Target, a 4'-phosphopantetheinyl transferase family protein from Bacteroidaceae: MVLLTEDIWSFNLDAAWQEISGQRREYALKYRTELDRRLCVRAYLLLCEGLRKGYGITSVPLFEFGKYGKPMLVGYPDIHFSISHCPEAVICVLDDNPVGVDIELVSSFDEQVARYAMNQEELRQIKSSSRPDVEFACLWTRKEAVLKQSGFGLSDNVKEVLTAHPLPVETFISRNLHYVYSICRADCNL

Starting binder, a nanobody (VHH): QVQLAESGGGLVQAGGSLRLSCAASGRIFSFMSIGWFRQAPGKERDFVAGIIGSGGSKYYADSVKGRFTITRDNYKNTLYLQMDSLKPEDTAVYYCKGNLAYTSDTPAEDVWGQGTLVTVSS

This is the structural model for those sequences.
């Protein structure tokens, strides 16, 4: 199940604040800007919606965290989710198997960053694109989605994440080209 | 508009430590790809360390791995570079750079700070 919204400013933050967990309030208060707090809360609300629609769960979700900070549901070990947000959108994915999602704004292309983050084949793919900025964001979100699905953090081998973990990844580009997202699911057939 | 201002440079002996700060103005700091570059006398500006994307993934030049630590404080809108085990080769002007994203109000662009001098004496 994939839930995505661009509604960051229209929902009632004050009402939502009373309904989310105390744990989530403490996490949201680590952000100084209203935008960041709204993104944090909106992502949690998408998870609540997904749990209700997909699993009939209406209780307020609580998290525990894996070694690299991946949130997991307390009391529901067989329900997997991943959340991500950027200034323009929030995404939540729920699955019966481990899942990872990453959403990022497209930023200006920086070849020095790409040379650090990408292997030679990926660099060639980016530099041959009509939009190297979009292609970089696509490849980067694929790497992050794979790591989130696996529950690993970035290692010293950032360039080879996709070759070391050849999991199925779907990548999507927003219509206005402002953001991209990638979803990594476990594939039992691989 | 985003503006970047570096501070914390100075003179230090080899083996010592310094902490650089980059104060950012603007709403989108937490989702900006942001990093440190340095320019030694007579040399080109080189990458030092950066944070890619909203997930806060960190990356380092090989020459500074294990000695330098980059952190981002979203509450203070500040990027830090903790520099430990400093060497004379680390002597440079250190610059903060942000890669700004496209938004409905803002074109994508690069933003540079004015730089802070770090001198490491032997």
């Amino acid at each position: 199940m994939v839930l995505l919204t661009e509604d960051i400013w229209s929902f009632n933050l004050d009402a939502a604040w009373q309904e989310i967990s105390g744990q989530r309030r403490e996490y949201a208060l680590k952000y100084r800007t209203e935008l960041d707090r709204r993104l944090c809360v909106r992502a949690y609300l998408l998870l609540c919606e997904g749990l209700r629609k997909g699993y009939g769960i209406t209780s307020v979700p609580l998290f525990e965290f894996g070694k690299y900070g991946k949130p997991m549901l307390v009391g529901y070990p067989d329900i997997h989710f991943s959340i991500s947000h950027c200034p323009e959108a929030v995404i939540c994915v729920l699955d019966d198997n481990p899942v990872g999602v990453d959403i990022e704004l497209v930023s200006s292309f920086d070849e020095q960053v790409a040379r650090y983050a990408m292997n030679q084949e990926e660099l060639r793919q980016i530099k041959s694109s009509s939009r190297p900025d979009v292609e970089f964001a696509c490849l980067w979100t694929r790497k992050e989605a794979v790591l989130k699905q696996s529950g690993f953090g970035l290692s010293d081998n950032v360039k080879e994440v996709l070759t070391a973990h050849p999991l199925p990844v779907e990548t999507f580009i927003s219509r206005n080209l402002h953001y991209v997202y990638s979803i990594c699911r476990a594939d039992c057939n691989l | 508009q985003v503006q970047l201002a570096e501070s914390g440079g100075g003179l230090v002996q080899a083996g010592g430590s310094l902490r650089l700060s980059c104060a950012a103005s603007g709403r989108i700091f937490s989702f900006m790809s942001i990093g440190w570059f340095r320019q030694a006398p007579g040399k080109e500006r080189d990458f030092v360390a950066g944070i890619i994307g909203s997930g806060g993934s960190k990356y380092y030049a090989d020459s500074v791995k294990g000695r330098f630590t980059i952190t981002r404080d979203n509450y203070k809108n500040t990027l830090y570079l903790q520099m430990d085990s400093l060497k004379p080769e680390d002597t440079a002007v250190y610059y903060c750079k942000g890669n700004l994203a496209y938004t409905s109000d803002t074109p994508a662009e690069d933003v540079w700070g004015q730089g802070t001098l770090v001198t490491v004496s032997s």

The site spans target helices bearing V113, Y116, F136, W140 and E144, a strand bearing E104 and L105, and the loop from V106 to D110. At the start, the binder's CDR2 lies against the helices and reaches E104, CDR3 follows the loop through backbone hydrogen bonds, and CDR1 rests near target P87. Numbering is sequential along each chain, not an antibody scheme.

All structures and effects on binding come from a computer model's assessment of the interface, and none is measured. Each variant is compared with its parent, the best design up to that point, and replacements always refer to the binder.

## Variant 1: CDR2

G55W with K58Q is predicted to be tolerated, with no real gain, so the parent stays. G55 only grazes target E104, whereas the tryptophan lies against target E144 and K148. Position 58 gives up a faint contact with target L154. There appears to be room for a large side chain at 55, though filling it brings no net benefit in this pairing.

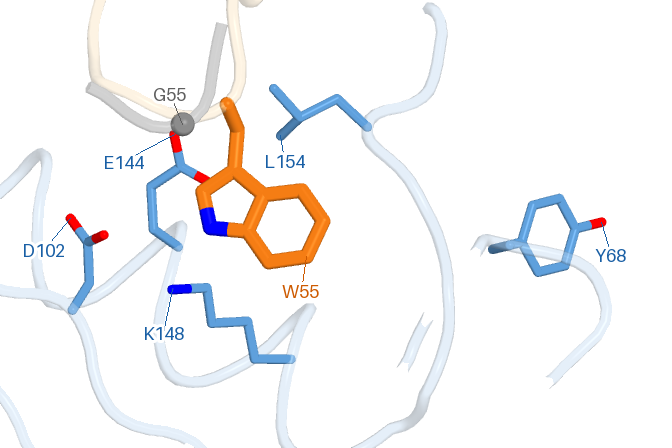
G55W near target E144 and K148, with the old side chain in gray, the new one in orange and target residues in blue. Throughout, dashed lines are the polar contacts of just the one model drawn; only those that persist from model to model count as bonds in the text.

## Variant 2: CDR3

N99V is predicted to be severely damaging and is dropped. In the parent, N99 sits lightly against target S107, S108 and D110, and with valine the model cannot place the binder reliably. An amide can hydrogen bond with such polar neighbours, while a branched hydrocarbon cannot. That, or a role in shaping CDR3, may be why so light a contact matters.

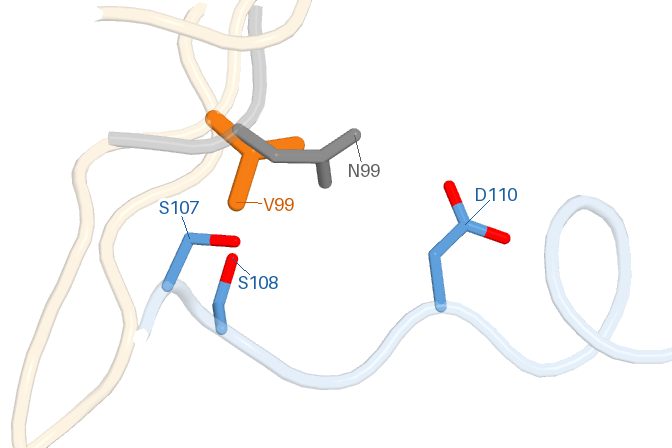
N99V overlaid on the parent's pose, beside target S107, S108 and D110.

## Variant 3: CDR1

With F29S the modelled interaction gets stronger, and this variant becomes the parent. F29 has no lasting contact with the target, the serine only brushes target D36, and binder A101 loses its contact with target S107. These contacts do not explain the gain. Removing an unengaged aromatic ring may let CDR1 settle more favorably.

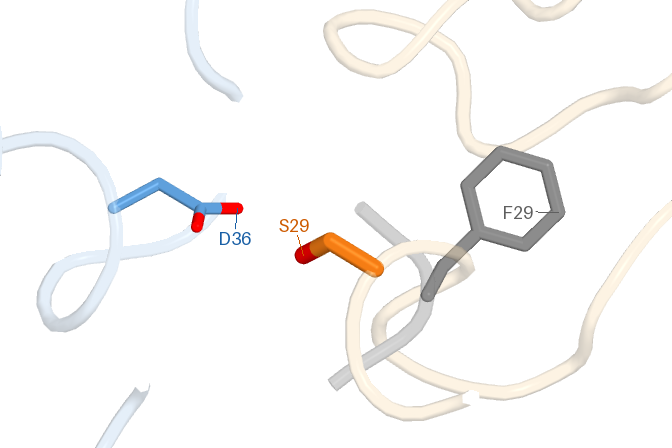
F29S near target D36, with the old binder overlaid on the new pose.

## Variant 4: CDR1 and CDR3

S33R, K97T and T103S together make the modelled interaction much weaker, and none is kept. The variant has no dependable docked structure, so only the parent offers clues. There, S33 is close to the hydrophobic target V113, K97 forms a salt bridge with target D110, and T103 skims target H178. Losing the bridge or crowding V113 with arginine could each be costly, but the effects cannot be separated.

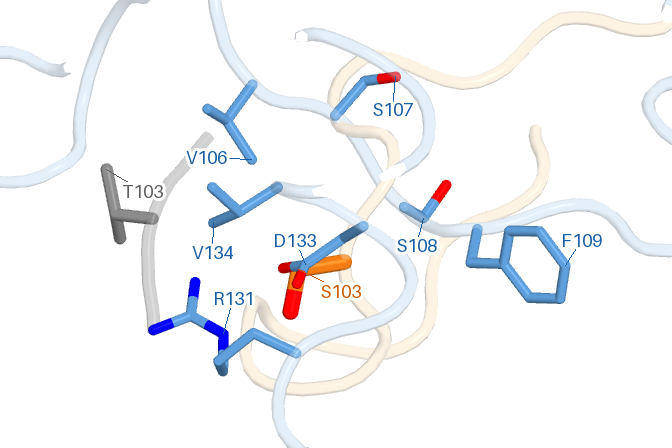
T103S overlaid on the parent's pose, with target V106 to F109, R131 and D133.

## Variant 5: CDR1 and CDR3

Combining S33T with S104G is predicted to be advantageous, and both are carried forward. Where serine hardly reaches target V113, threonine nestles against V113 and F136, its extra methyl group a reasonable match for that hydrophobic patch. Position 104 goes from no stable contact to a glancing one with target H178.

Nearby, binder F47 picks up target V113, binder Y59 shifts from V113 to target A117, and binder M32 leaves target S107. Better packing at 33 is an appealing explanation, but glycine's flexibility may also contribute.

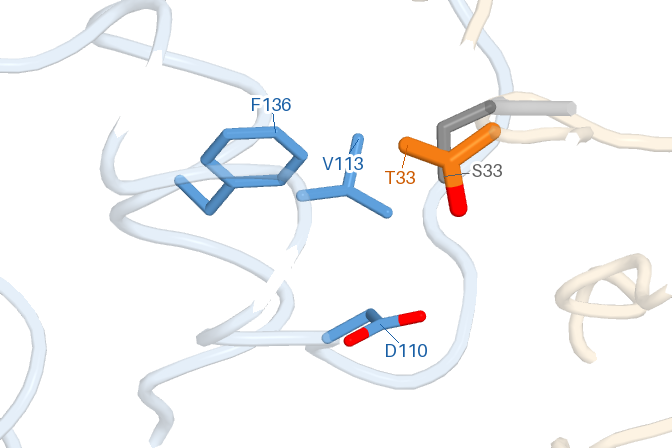
S33T beside target D110, V113 and F136.

## Variant 6: CDR2 and CDR3

G55I, S57L and D105G leave the modelled interaction essentially unchanged, and the parent is retained. I55 meets target E144, L147 and F152, where glycine only approached E144. L57 keeps the serine's contact with target W140 and exchanges L154 for V158. Position 105 stays clear of the target either way.

Binder S54 gains hydrogen bonding to target E144, and binder N99 gains contact with target S108. However, binder T33 loses target F136 and binder F37 loses target Q112, so gains and losses may cancel.

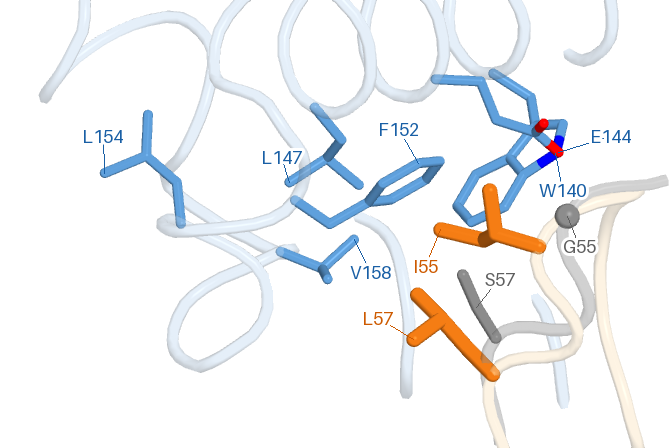
S57L and G55I among target W140, E144, L147, F152 and V158.

## Variant 7: CDR2

For S54Y, G56V and S57I, the predicted damage is large, and the set is discarded. No trustworthy binding mode emerges. The parent's S54 hydrogen bonds with the acidic target residues D102 and E104, G56 makes no persistent contact, and S57 rests on target W140 and L154. Tyrosine may be too large for the serine's polar niche, and valine may strain a turn that relies on glycine, but neither is tested alone.

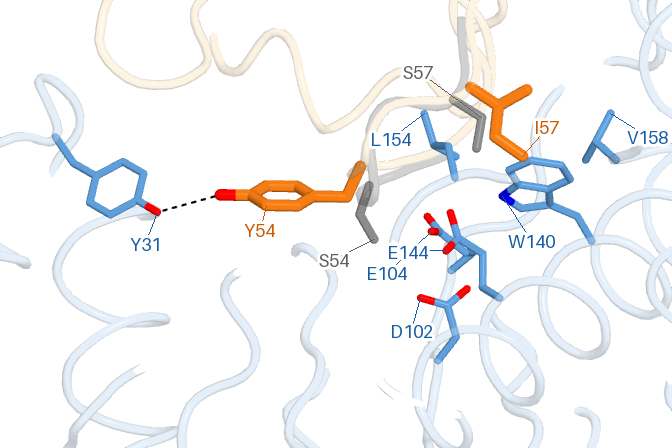
S54Y and S57I with target D102, E104, W140 and L154.

## Variant 8: CDR2

S57L on its own makes the modelled interaction weaker and is not adopted. Leucine keeps the serine's contacts with target W140 and L154 and adds V158, which looks favorable locally. Elsewhere, binder Y59 moves from target A117 back to V113, binder F47 loses V113, and binder Y102 loses its backbone hydrogen bond to target V106.

The larger side chain may shift the binder at the expense of CDR3. Since variant 6 carries the same leucine without a penalty, its effect seems to depend on the accompanying replacements.

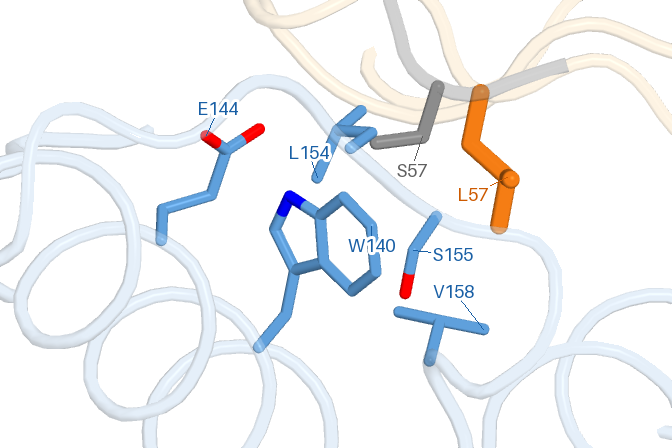
S57L near target W140, L154 and V158.

## Variant 9: CDR2 and CDR3

The modelled interaction gets far weaker with S57T, K58I and A108G, so all are left behind. T57 preserves the contacts with target W140 and L154 and adds a hydrogen bond to E144, while position 58 is unengaged before and after. A108 lies against target S107 and S108, but glycine only skims S108. Binder T33 also loses target F136, and binder M32 regains target S107. These modest shifts do not account well for so large a decline.

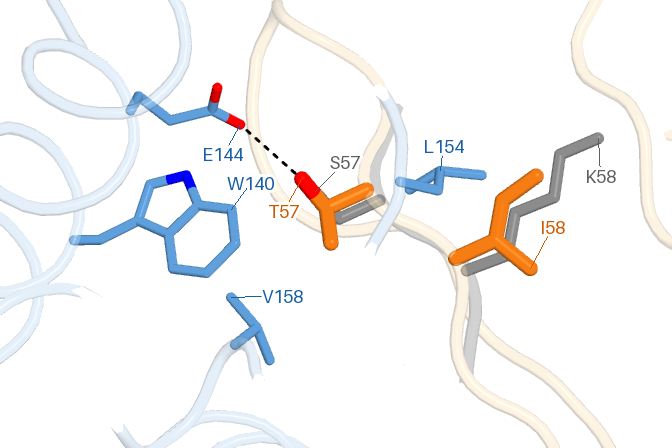
S57T and K58I with target W140, E144, L154 and V158.

## Variant 10: CDR2 and CDR3

S54G, G56R and N99F are predicted to be highly damaging as a set, and the parent stands. The binder's placement becomes uncertain. Glycine removes the S54 hydroxyl that bonds to target D102 and E104, and arginine replaces the flexible, unengaged G56. Phenylalanine removes an amide that, in this parent, hydrogen bonds to target S108 and lies against target D110. The result agrees with N99V in suggesting that 99 should stay polar, although the CDR2 changes could also be responsible.

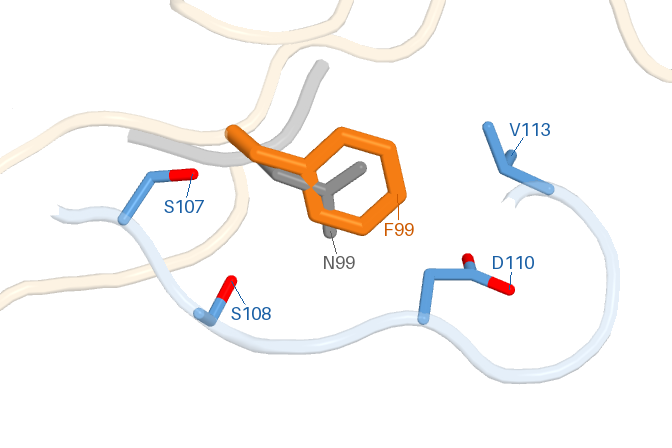
N99F beside target S107, S108, D110 and V113.

## Variant 11: CDR3

With Y102T, T103F and D105G, the modelled interaction gets stronger, giving a new parent. T102 keeps the backbone hydrogen bond to target V106, adds contact with S107 and hydrogen bonds to D133, a natural partner for a hydroxyl. F103 sets its ring against target H178, which threonine scarcely reached. G105 comes just within reach of target R131, where aspartate made no stable contact.

Binder L100 regains a backbone hydrogen bond with target S108, while binder A108 loses target S107 and S108 and binder F37 loses target Q112. The new contacts at 102 and 103 plausibly outweigh these losses, though the credit belongs to the set.

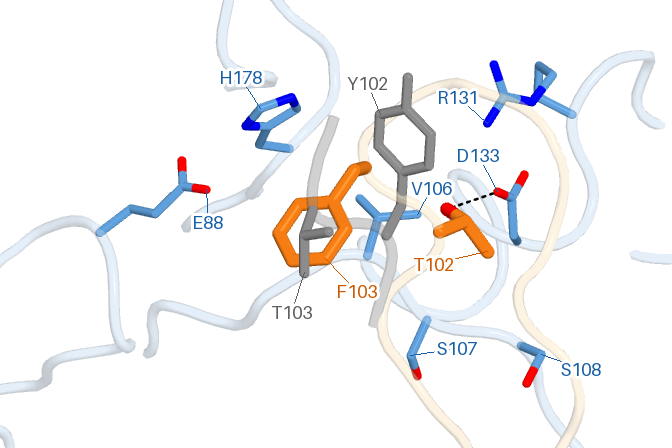
Y102T and T103F with target V106, S107, D133 and H178.

## Variant 12: CDR1 and CDR3

The pair R27N and T102M is predicted to be damaging and is rejected. R27 forms a salt bridge with target D36 and lies along target T33 and L35. The shorter, neutral asparagine keeps L35 and a hydrogen bond to D36, but loses the charge pairing. M102 holds the backbone bond to target V106 while giving up S107 and D133, and binder F47 loses target V113. Either polar loss could explain the decline.

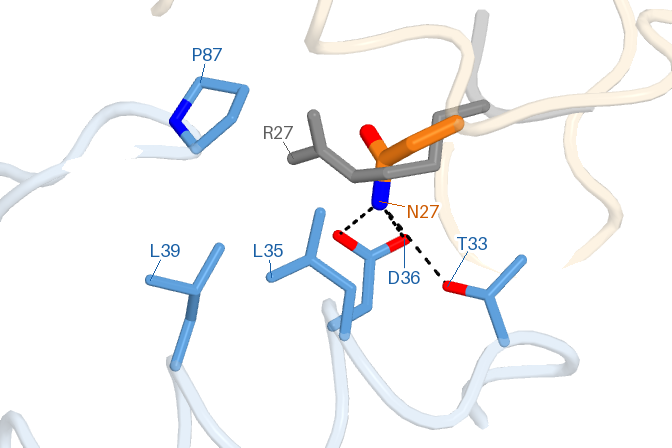
R27N near target T33, L35 and D36.

## Variant 13: CDR2 and CDR3

G53W with T102Y makes the modelled interaction much weaker, and neither is kept. The model finds no convincing arrangement for the complex. G53 sits close to target E104 and W140, where an indole ring may not fit. Tyrosine at 102 removes the threonine hydroxyl that bonds to target D133, but earlier parents dock with Y102, making G53W the likelier cause.

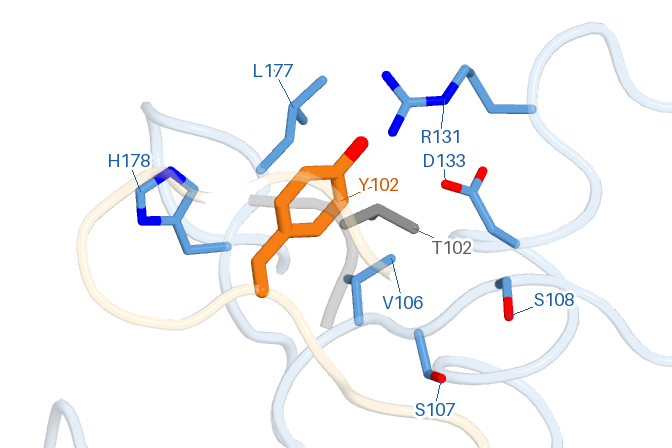
T102Y with target V106, S107, D133 and H178.

## Variant 14: CDR1 and CDR2

I28R, G55I and S57L together are predicted to be advantageous, and the variant takes over as parent. R28 forms a salt bridge with target E88, where isoleucine was unengaged, although binder R27 no longer lies against target T33, L35 and D36. I55 turns a faint approach to target E144 into a backbone hydrogen bond and side-chain contact with E144, L147 and K148.

L57 gives up target L154 and the serine's hydrogen bond to E144, and sits among the hydrophobic target residues Y116, W140 and V158. Binder S54 now bonds to E144, and binder I52 reaches Y116. The same CDR2 pair brings no net gain in variant 6, so the difference may come from R28, the remodelled CDR3, or both.

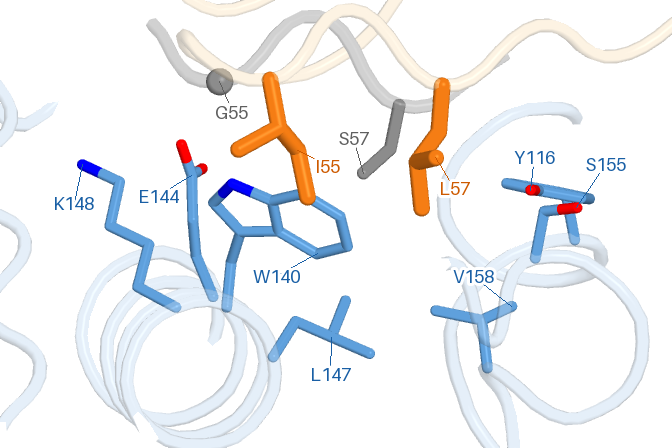
S57L and G55I among target Y116, W140, E144, L147, K148 and V158.

## Variant 15: CDR1 and CDR3

M32A, F103L and G104S are predicted to do heavy damage, and the parent is unchanged. M32 reaches target E104, F136 and W140, whereas alanine only brushes target S107. L103 leaves target H178 for E88, a poorer chemical match for leucine. S104 lacks the glycine's backbone hydrogen bond to target R131 and merely skims H178.

Binder I52, Y59 and N99 also lose contact with target Y116, Q112 and S108, respectively. A cavity left by the methionine is a plausible cause, though CDR3 loosens too.

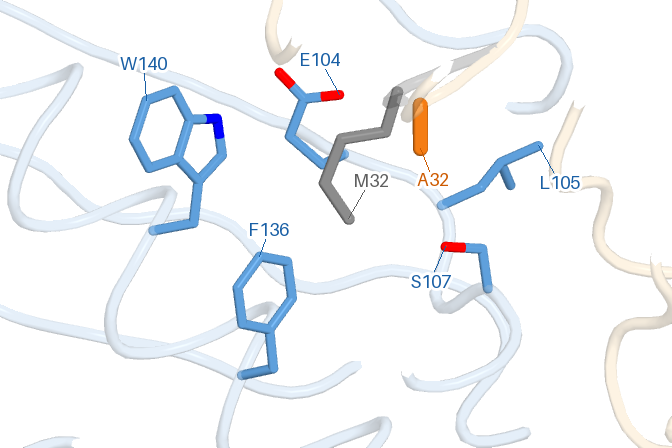
M32A with target E104, S107, F136 and W140.

## Variant 16: CDR2 and CDR3

With L57V and D110N the modelled interaction gets weaker, so neither is carried forward. The shorter valine keeps target W140 and V158 but no longer reaches Y116. Binder N110 preserves the hydrogen bond to target S108 and removes a negative charge close to target D110, which would be expected to help. Binder S54 gains a hydrogen bond to target D102, while binder Y59 loses target Q112 and binder T102 loses its packing against target D133. Reduced packing may outweigh any relief of repulsion, but the replacements are not tested separately.

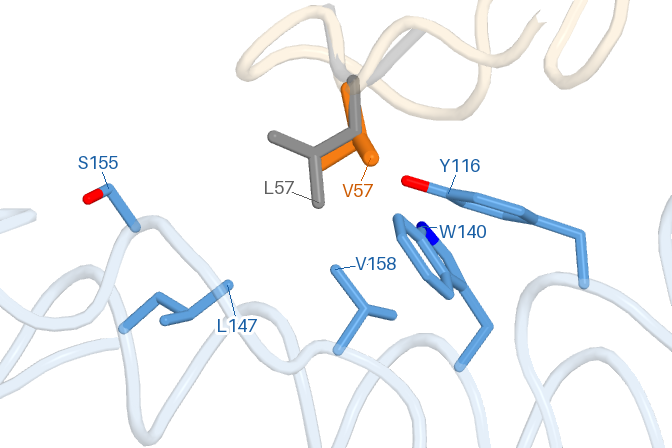
L57V near target Y116, W140 and V158.

## The resulting design

The best design overall is variant 14: QVQLAESGGGLVQAGGSLRLSCAASGRRSSFMTIGWFRQAPGKERDFVAGIIGSIGLKYYADSVKGRFTITRDNYKNTLYLQMDSLKPEDTAVYYCKGNLATFGGTPAEDVWGQGTLVTVSS

It carries I28R, F29S, S33T, G55I, S57L, Y102T, T103F, S104G and D105G. Its modelled interaction is far stronger than that of the starting binder, and its interface is predicted with confidence.

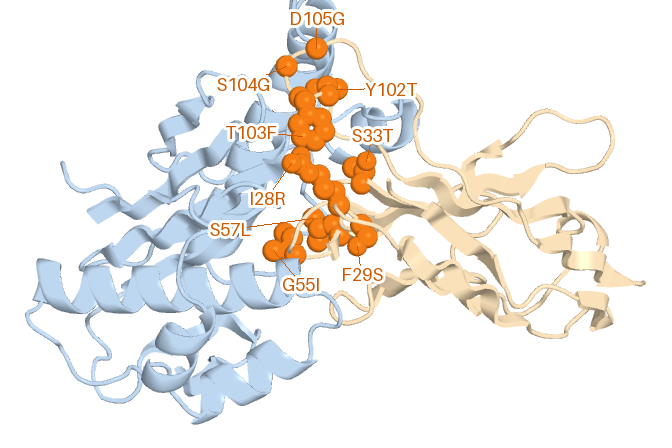
The whole final complex, with the target in pale blue, the binder in pale orange and side chains that differ from the start as orange spheres.

## What the predictions favor

The target's hydrophobic patch of V113, Y116, F136 and W140 favors close packing, supplied by binder M32, T33, I52, L57 and Y59. Binder I55 extends this to target L147 and K148. Leucine at 57 is favored only in context, here alongside I55, R28 and the revised CDR3. Next to the patch, target E144 suits a small hydrogen-bonding residue such as binder S54.

Along the target's V106 to D110 loop, the predictions favor backbone pairing from binder L100 and T102, an amide at 99 and a positive charge at 97 facing target D110. A short hydroxyl side chain at 102 serves target D133, an aromatic ring at 103 meets target H178, and glycine at 104 bonds to target R131. At the edge, arginine at 28 complements target E88. Framework residues Y75, K76 and N77, never varied, engage the target between Y27 and D36.

The predictions argue against a hydrophobic residue at 99. On the weaker evidence of combined replacements, they also discourage bulk at 53, 54 or 56, arginine at 33, shortening M32 and removing the charge at 97. Added local contact is not enough to favor a replacement if the rest of the interface loosens.